Mutating a Minibinder Against an Actinomycete SRPBCC Protein

The target is an SRPBCC domain-containing protein from Actinomycetes.

Target sequence: MNSLTKTFSVDRTPEEAFRAITNVRGWWSGEIEGGTETLGDEFTYRVQDIHYSKFRITELVPAKKVSWLVLDSYLSFIHDKEEWTGTTVNFELFERDGRTQLSFTHEGLLPAHECFDVCSDAWGEYINGSLRQLITTGSGLPNSYERDEVIEGVRARESRL

Starting binder sequence: MLSRRERRRRFREAIRELIELRDEYEAGLVSHDEARERLEDIVKKYQNPDLRFLWHEISKIRKR

Modelled complex:
Amino acid sequence: MNSLTKTFSVDRTPEEAFRAITNVRGWWSGEIEGGTETLGDEFTYRVQDIHYSKFRITELVPAKKVSWLVLDSYLSFIHDKEEWTGTTVNFELFERDGRTQLSFTHEGLLPAHECFDVCSDAWGEYINGSLRQLITTGSGLPNSYERDEVIEGVRARESRL
Amino acid sequence: MLSRRERRRRFREAIRELIELRDEYEAGLVSHDEARERLEDIVKKYQNPDLRFLWHEISKIRKR
């Protein structure tokens, strides 16, 4: 039981939380490509040439569970660049005392993995910060940037014009 | 919340701050602990957890 896990509770229904989870552009990235709301949908997440991941929705149980299989991944800053490939991202919803508990697990991402600490910190901010805010207020904190903005910033500095 | 144009501007500014921090770190002007602390300040300032990936990538380029 060492897979990366994040949890929180909200005063919203499981249906509301479920809808927010599947609105991946609302909490993770405005640049998500592909479908995110239907069983069998495939979508991609990309941060320039540094982090790429491709997912398939493999489980979708309304108001209860969403699962994504990581079909392909690239994390440029670690040795095992495909470290996420074959892992599973799970969202589970439980209703307790009129509140909704969300449990996020990146199953197969373990403390011994090279990215674990960095990835855990990033997931914590997206899940406990952005997604929770999307559920509770209707507005998340997804990232958003042009594909080549990092490269442009480096070139501008190097040019020193 | 923020417009698309404003989010792009903030991202470019964040990248500039990361590059500056890397240059200071490589020059020995800041310690490992100070660089980590400033990285977290930058992440919070721009509300963008992916800046940790960018920093980690930038920091590891020089190890080869």

All structures and binding effects described here come from computation rather than experiment.

1. R52Y + K60R greatly outperforms the starting binder in silico and becomes the incumbent, the design to beat. In binder helix 3, Y52 still lies against target D121 but gives up arginine's salt bridge to target E125, while R60 trades a backbone hydrogen bond to target F77 for packing against that residue. Binder R36 and K44 now pair with target D121 and E125, and a repulsion between binder E40 and target E125 disappears. Better charge pairing may contribute, but neither mutation can be credited alone.

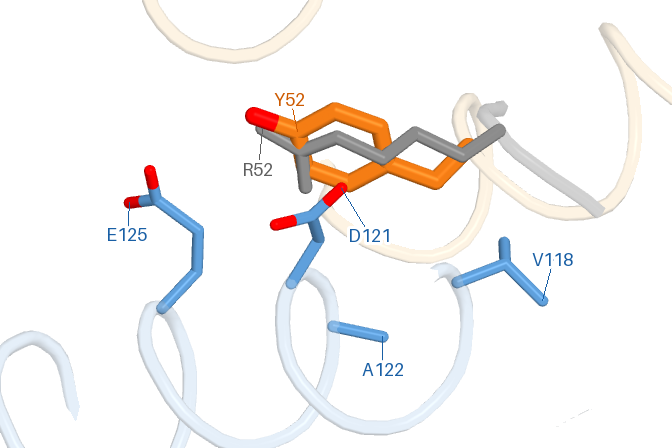
R52Y near target D121 and E125, with the old side chain gray, the new one orange and target residues blue. These views use one predicted model apiece and draw its polar contacts as dashes; the text follows the consensus of the predictions, so the two can differ.

2. E57L + I58M ranks about level with the incumbent, which stays. Binder E57 in helix 3 touches target I50, hydrogen-bonds to S76 and forms a salt bridge with R155; leucine replaces all this with packing on target F77. M58, like the isoleucine before it, only grazes the target. Nonpolar contact may offset the lost polar bonds.

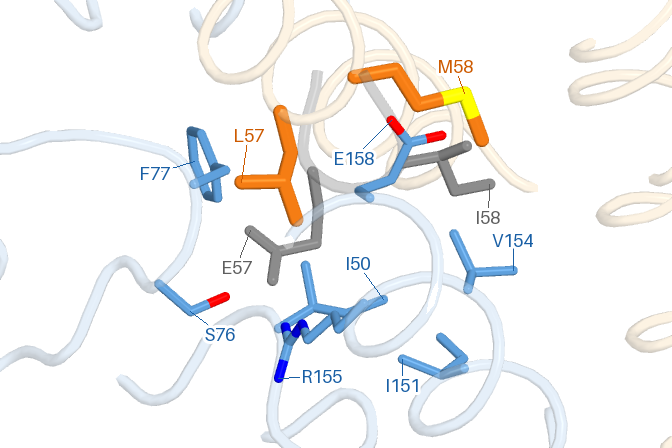
E57L + I58M among target I50, S76, F77, I151, V154 and R155.

3. H56P + E57F ranks far worse and is discarded. No reliable pose emerges, so new contacts cannot be assigned. Binder H56 had rested on target F77 and V118. Proline lacks a backbone NH and could disrupt helix 3, although the bulky F57 may also be responsible.

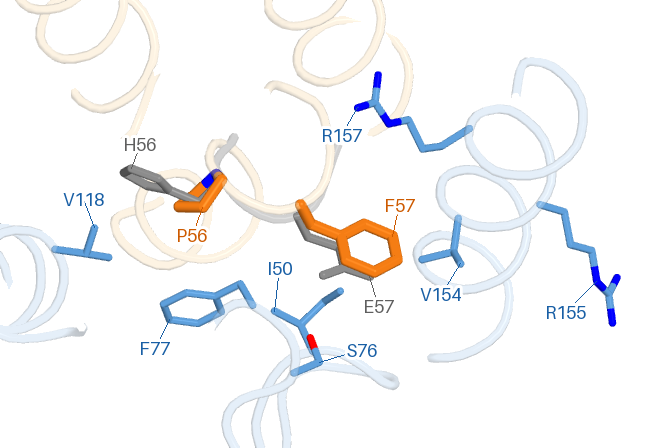
H56P + E57F near target I50, S76, F77 and V118.

4. For R22K + F53N, predicted affinity is lower, and the incumbent stands. Binder F53 had nestled among target H51, L75, F77, V118 and C119. The binder now sits differently, with the small, polar N53 just brushing target R147. K22 in helix 1 preserves the salt bridge to target E158 but approaches the like-charged R157. Removing the ring from its largely hydrophobic pocket is a plausible cause.

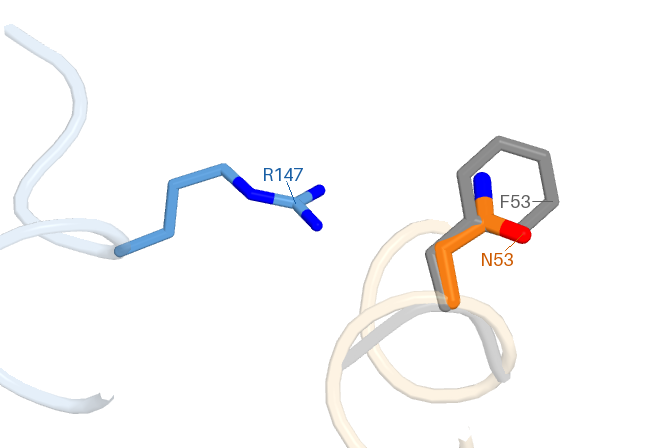
F53N near target R147, with the old binder laid onto the new pose.

5. P49Y + E57R underperforms severely in silico and is dropped. Binder P49 in helix 3 had fitted against target A122, E125 and Y126, and no trustworthy pose remains. Tyrosine may crowd that site, while R57 would bring a positive charge toward target R155, formerly a salt-bridge partner.

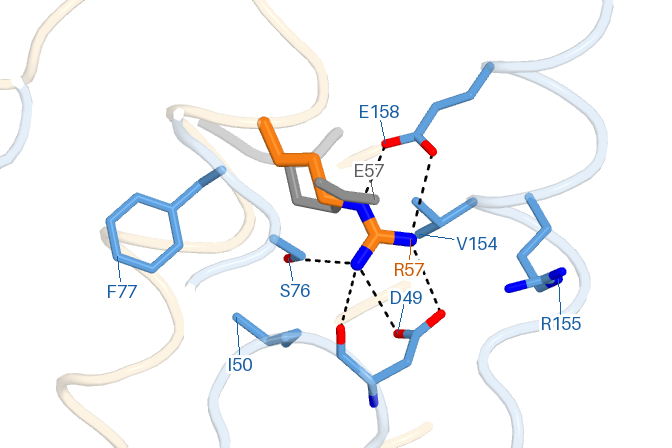
E57R near target I50, S76 and R155.

6. R22F + E57K is predicted to diminish binding sharply and is not kept. Neither new side chain holds a lasting contact, so the salt bridges to target E158 and R155 both vanish. The pose shifts, and helix 1 loses packing on target Q48, V150 and V154. The two charge pairs may help hold the binder in register.

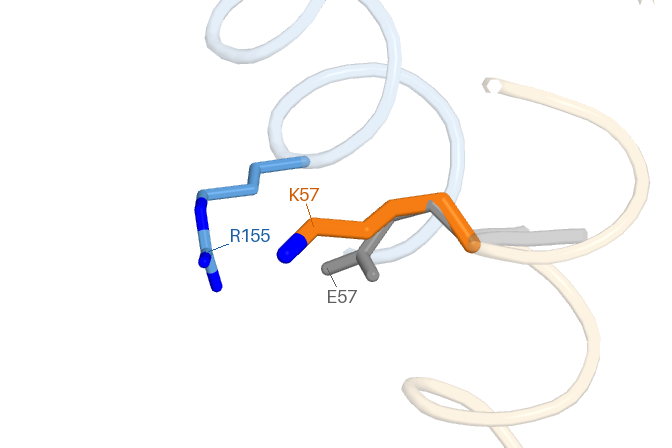
E57K near target R155, with the old binder laid onto the new pose.

7. R22Y + F53W ranks far below the incumbent and is set aside. Y22 finds no stable partner in place of target E158. In a different pose, W53 lies on target R147 and I151, away from the pocket phenylalanine filled. The double ring may be too large, though the lost salt bridge confounds that reading.

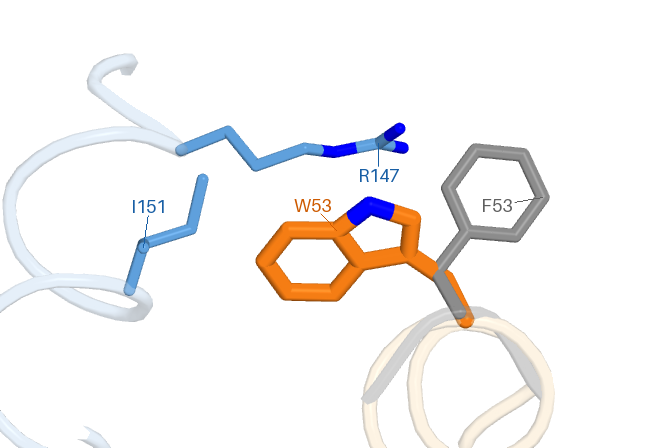
F53W near target R147 and I151, with the old binder laid onto the new pose.

8. F53Y is predicted to boost binding and becomes the incumbent. Tyrosine stays against target H51, F77, V118 and C119, exchanging L75 for A122 in this model, and binder L54 gains contact with target V47. The pocket appears to suit a single six-membered ring. The added hydroxyl shows no hydrogen bond to the target, so the benefit may lie in fit.

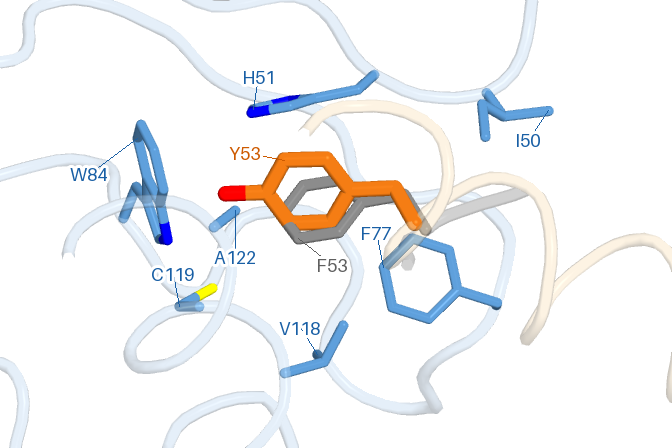
F53Y among target H51, F77, V118, C119 and A122.

9. With R36Q + I58L, predicted affinity is much lower, and both mutations are dropped. In helix 2, Q36 reduces the salt bridge with target D121 to a hydrogen bond. In helix 3, L58 loses isoleucine's contact with target I151. Binder I15 and L54 also slip off target V150 and V47, respectively, so the cost may be spread across the interface.

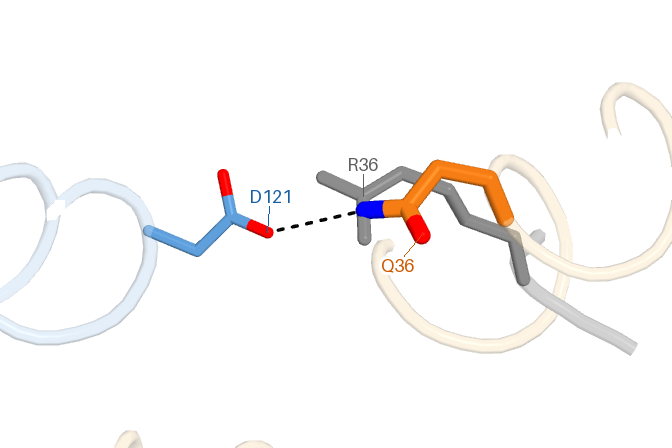
R36Q beside target D121.

10. R36K + S59L ranks better and takes over as the incumbent. K36 gives up the salt bridge to target D121, position 59 has no persistent target contact before or after, and binder I58 leaves target I151. These contacts do not explain the gain, although leucine generally favors a helix more than serine does. Both lost contacts were also lost in variant 9, so they seem insufficient to explain its decline.

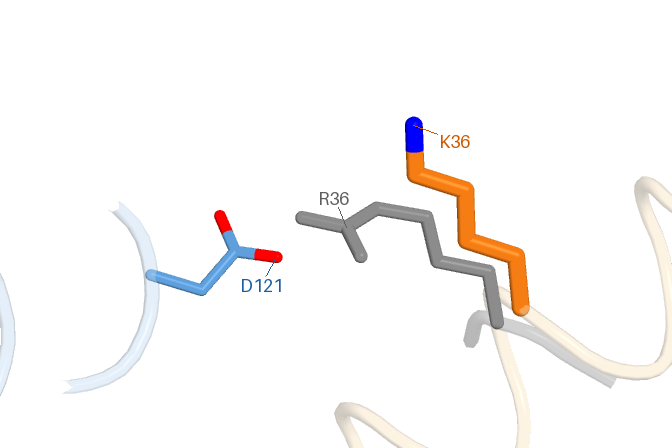
R36K beside target D121.

11. L54I + I58L leaves predicted affinity essentially unchanged, so the incumbent remains. In helix 3, I54 retains leucine's packing on target V47 and I50 but not I151. L58 only skims target V154, where isoleucine had no regular contact. This hydrophobic patch seems to tolerate a modest change in side-chain shape.

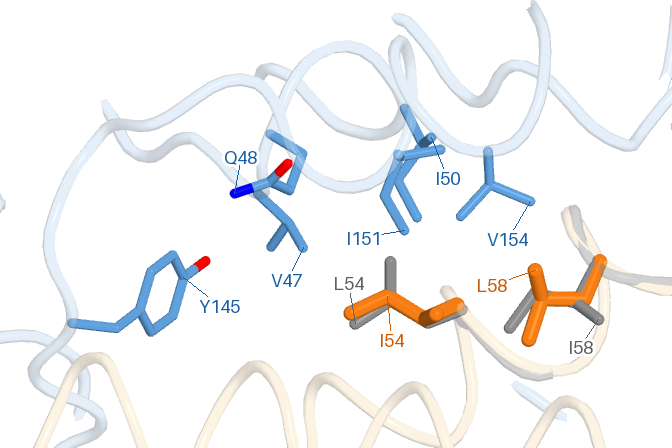
L54I + I58L near target V47, I50, I151 and V154.

12. I19L + H56R underperforms in silico and is not adopted. Both positions keep their partners: L19 in helix 1 meets target V154, and R56 meets target F77 and V118. Elsewhere, binder R8 gains a salt bridge to target E149, while binder R12 loses one to target D148 and binder L54 leaves target V47. This mixed exchange offers no clear explanation.

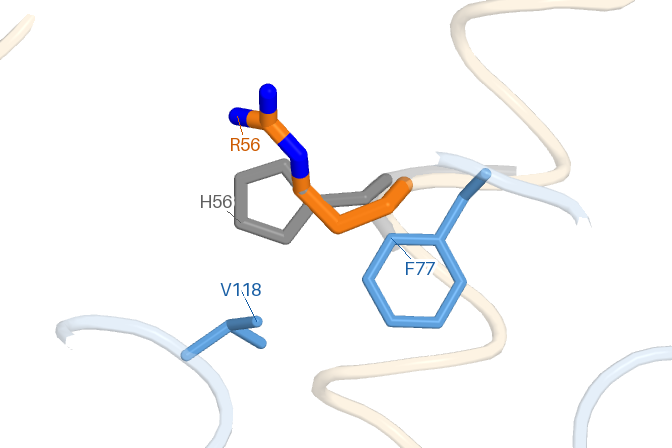
H56R beside target F77 and V118.

13. R22M + Y52R ranks far worse, leaving the incumbent in place. The binder has no dependable pose. Methionine cannot reproduce the salt bridge to target E158, and arginine removes the ring that lay on target D121 and A122. Restoring R52 undoes part of variant 1, but the accompanying mutation prevents a separate verdict on it.

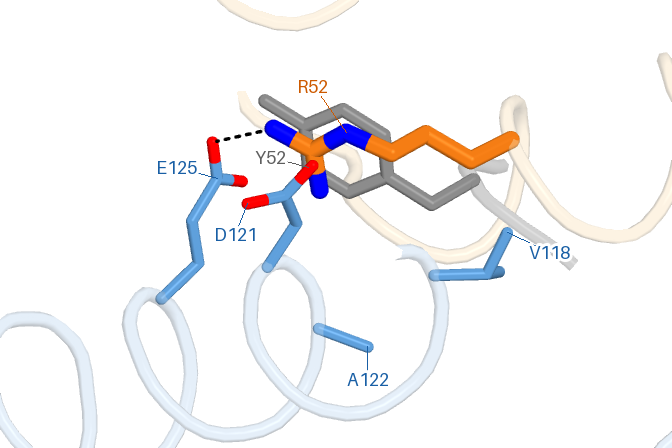
Y52R near target D121, A122 and E125.

14. R62I is predicted to diminish binding greatly and is discarded. Binder R62, in the terminal loop, makes only glancing contact with target E158, and isoleucine makes no consistent contact. Far along the chain, binder R7 loses target S144 and binder R12 loses target D148. The local contacts do not account for so large an effect.

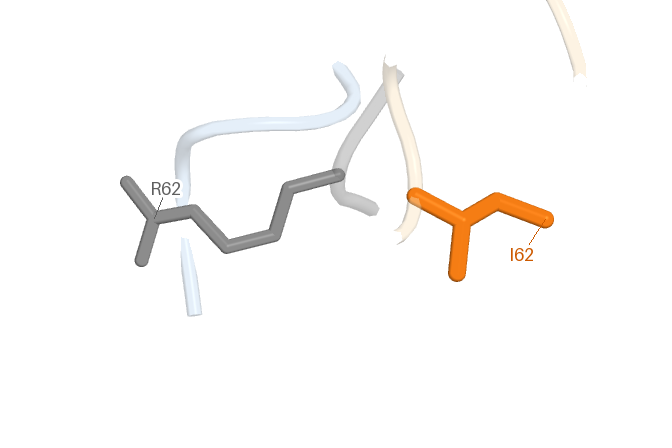
R62I, with no target residue close enough to be drawn.

15. Predicted affinity is far lower for E57Y, which is not carried forward. Tyrosine packs against target I50, S76 and I151 but forfeits the hydrogen bond to S76 and the salt bridge to R155. Helix 1 also loses contacts with target Q48 and D148. Since leucine was tolerated in variant 2, lost polar bonds are probably not the whole reason; the ring's bulk may unsettle the binder.

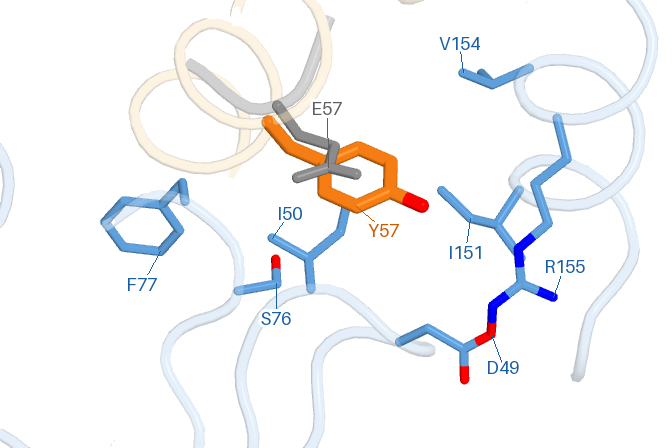
E57Y among target I50, S76, I151 and R155.

16. D50I + I61W falls far behind the incumbent in silico and is dropped. Binder D50 in helix 3 hydrogen-bonds to target Y45, Y126, N143 and Y145; isoleucine cannot, and retains only packing on target V47. W61 in the terminal loop keeps isoleucine's partners, target V154, R155 and E158. The lost polar network is the likelier cause, though it is not tested alone.

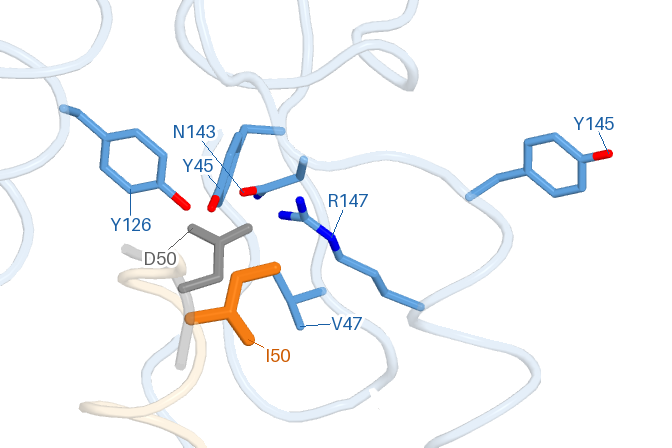
D50I among target Y45, V47, Y126, N143 and Y145.

17. P49F ranks far worse, and the incumbent holds. Phenylalanine still meets target E125 and Y126 but leaves A122 and reaches L141. Together with variant 5, this suggests that compact proline fits better than an aromatic ring, and its rigidity may also help shape helix 3.

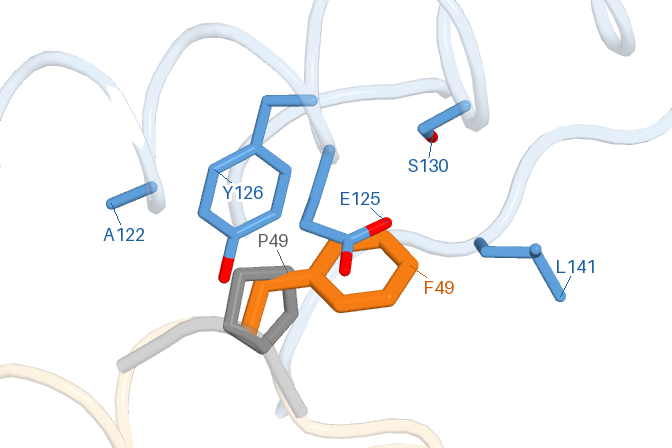
P49F near target A122, E125, Y126 and L141.

The best design is variant 10, which carries R36K + R52Y + F53Y + S59L + K60R. It ranks far better than the starting binder, and its interface is predicted with confidence.

Final binder sequence: MLSRRERRRRFREAIRELIELRDEYEAGLVSHDEAKERLEDIVKKYQNPDLYYLWHEILRIRKR

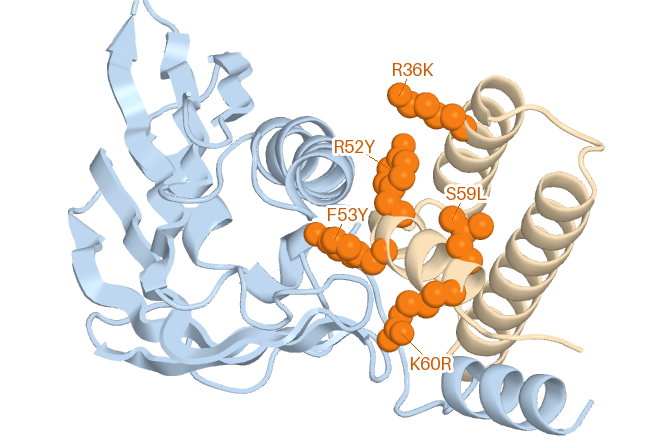
The final complex, with the target pale blue, the binder pale orange and side chains that differ from the start as orange spheres.

The predictions favor an interface centered on binder helix 3. Position 53 suits a single aromatic ring, preferably tyrosine, in the pocket around target H51, F77, V118 and C119. Around it, the models favor compact P49 against target A122 and Y126, hydrogen-bonding D50 among the target tyrosines and N143, and a branched hydrophobic residue at 54 on target V47 and I50. Binder Y52 and R60 are favored as a pair, and E57 complements target S76 and R155.

On the flanks, binder F11, I15, I19 and I61 cover target V150 and V154, while binder R4, R12, R22 and K44 pair with target E146, D148, E158 and E125, respectively. Every variant that replaces R22 ranks worse, though each has a second mutation.

The clearest predicted penalties come from an aromatic ring at binder position 49 or 57 and from isoleucine in place of R62. Paired mutations also caution against a positive charge at 57, proline at 56, isoleucine at 50, and asparagine or tryptophan at 53.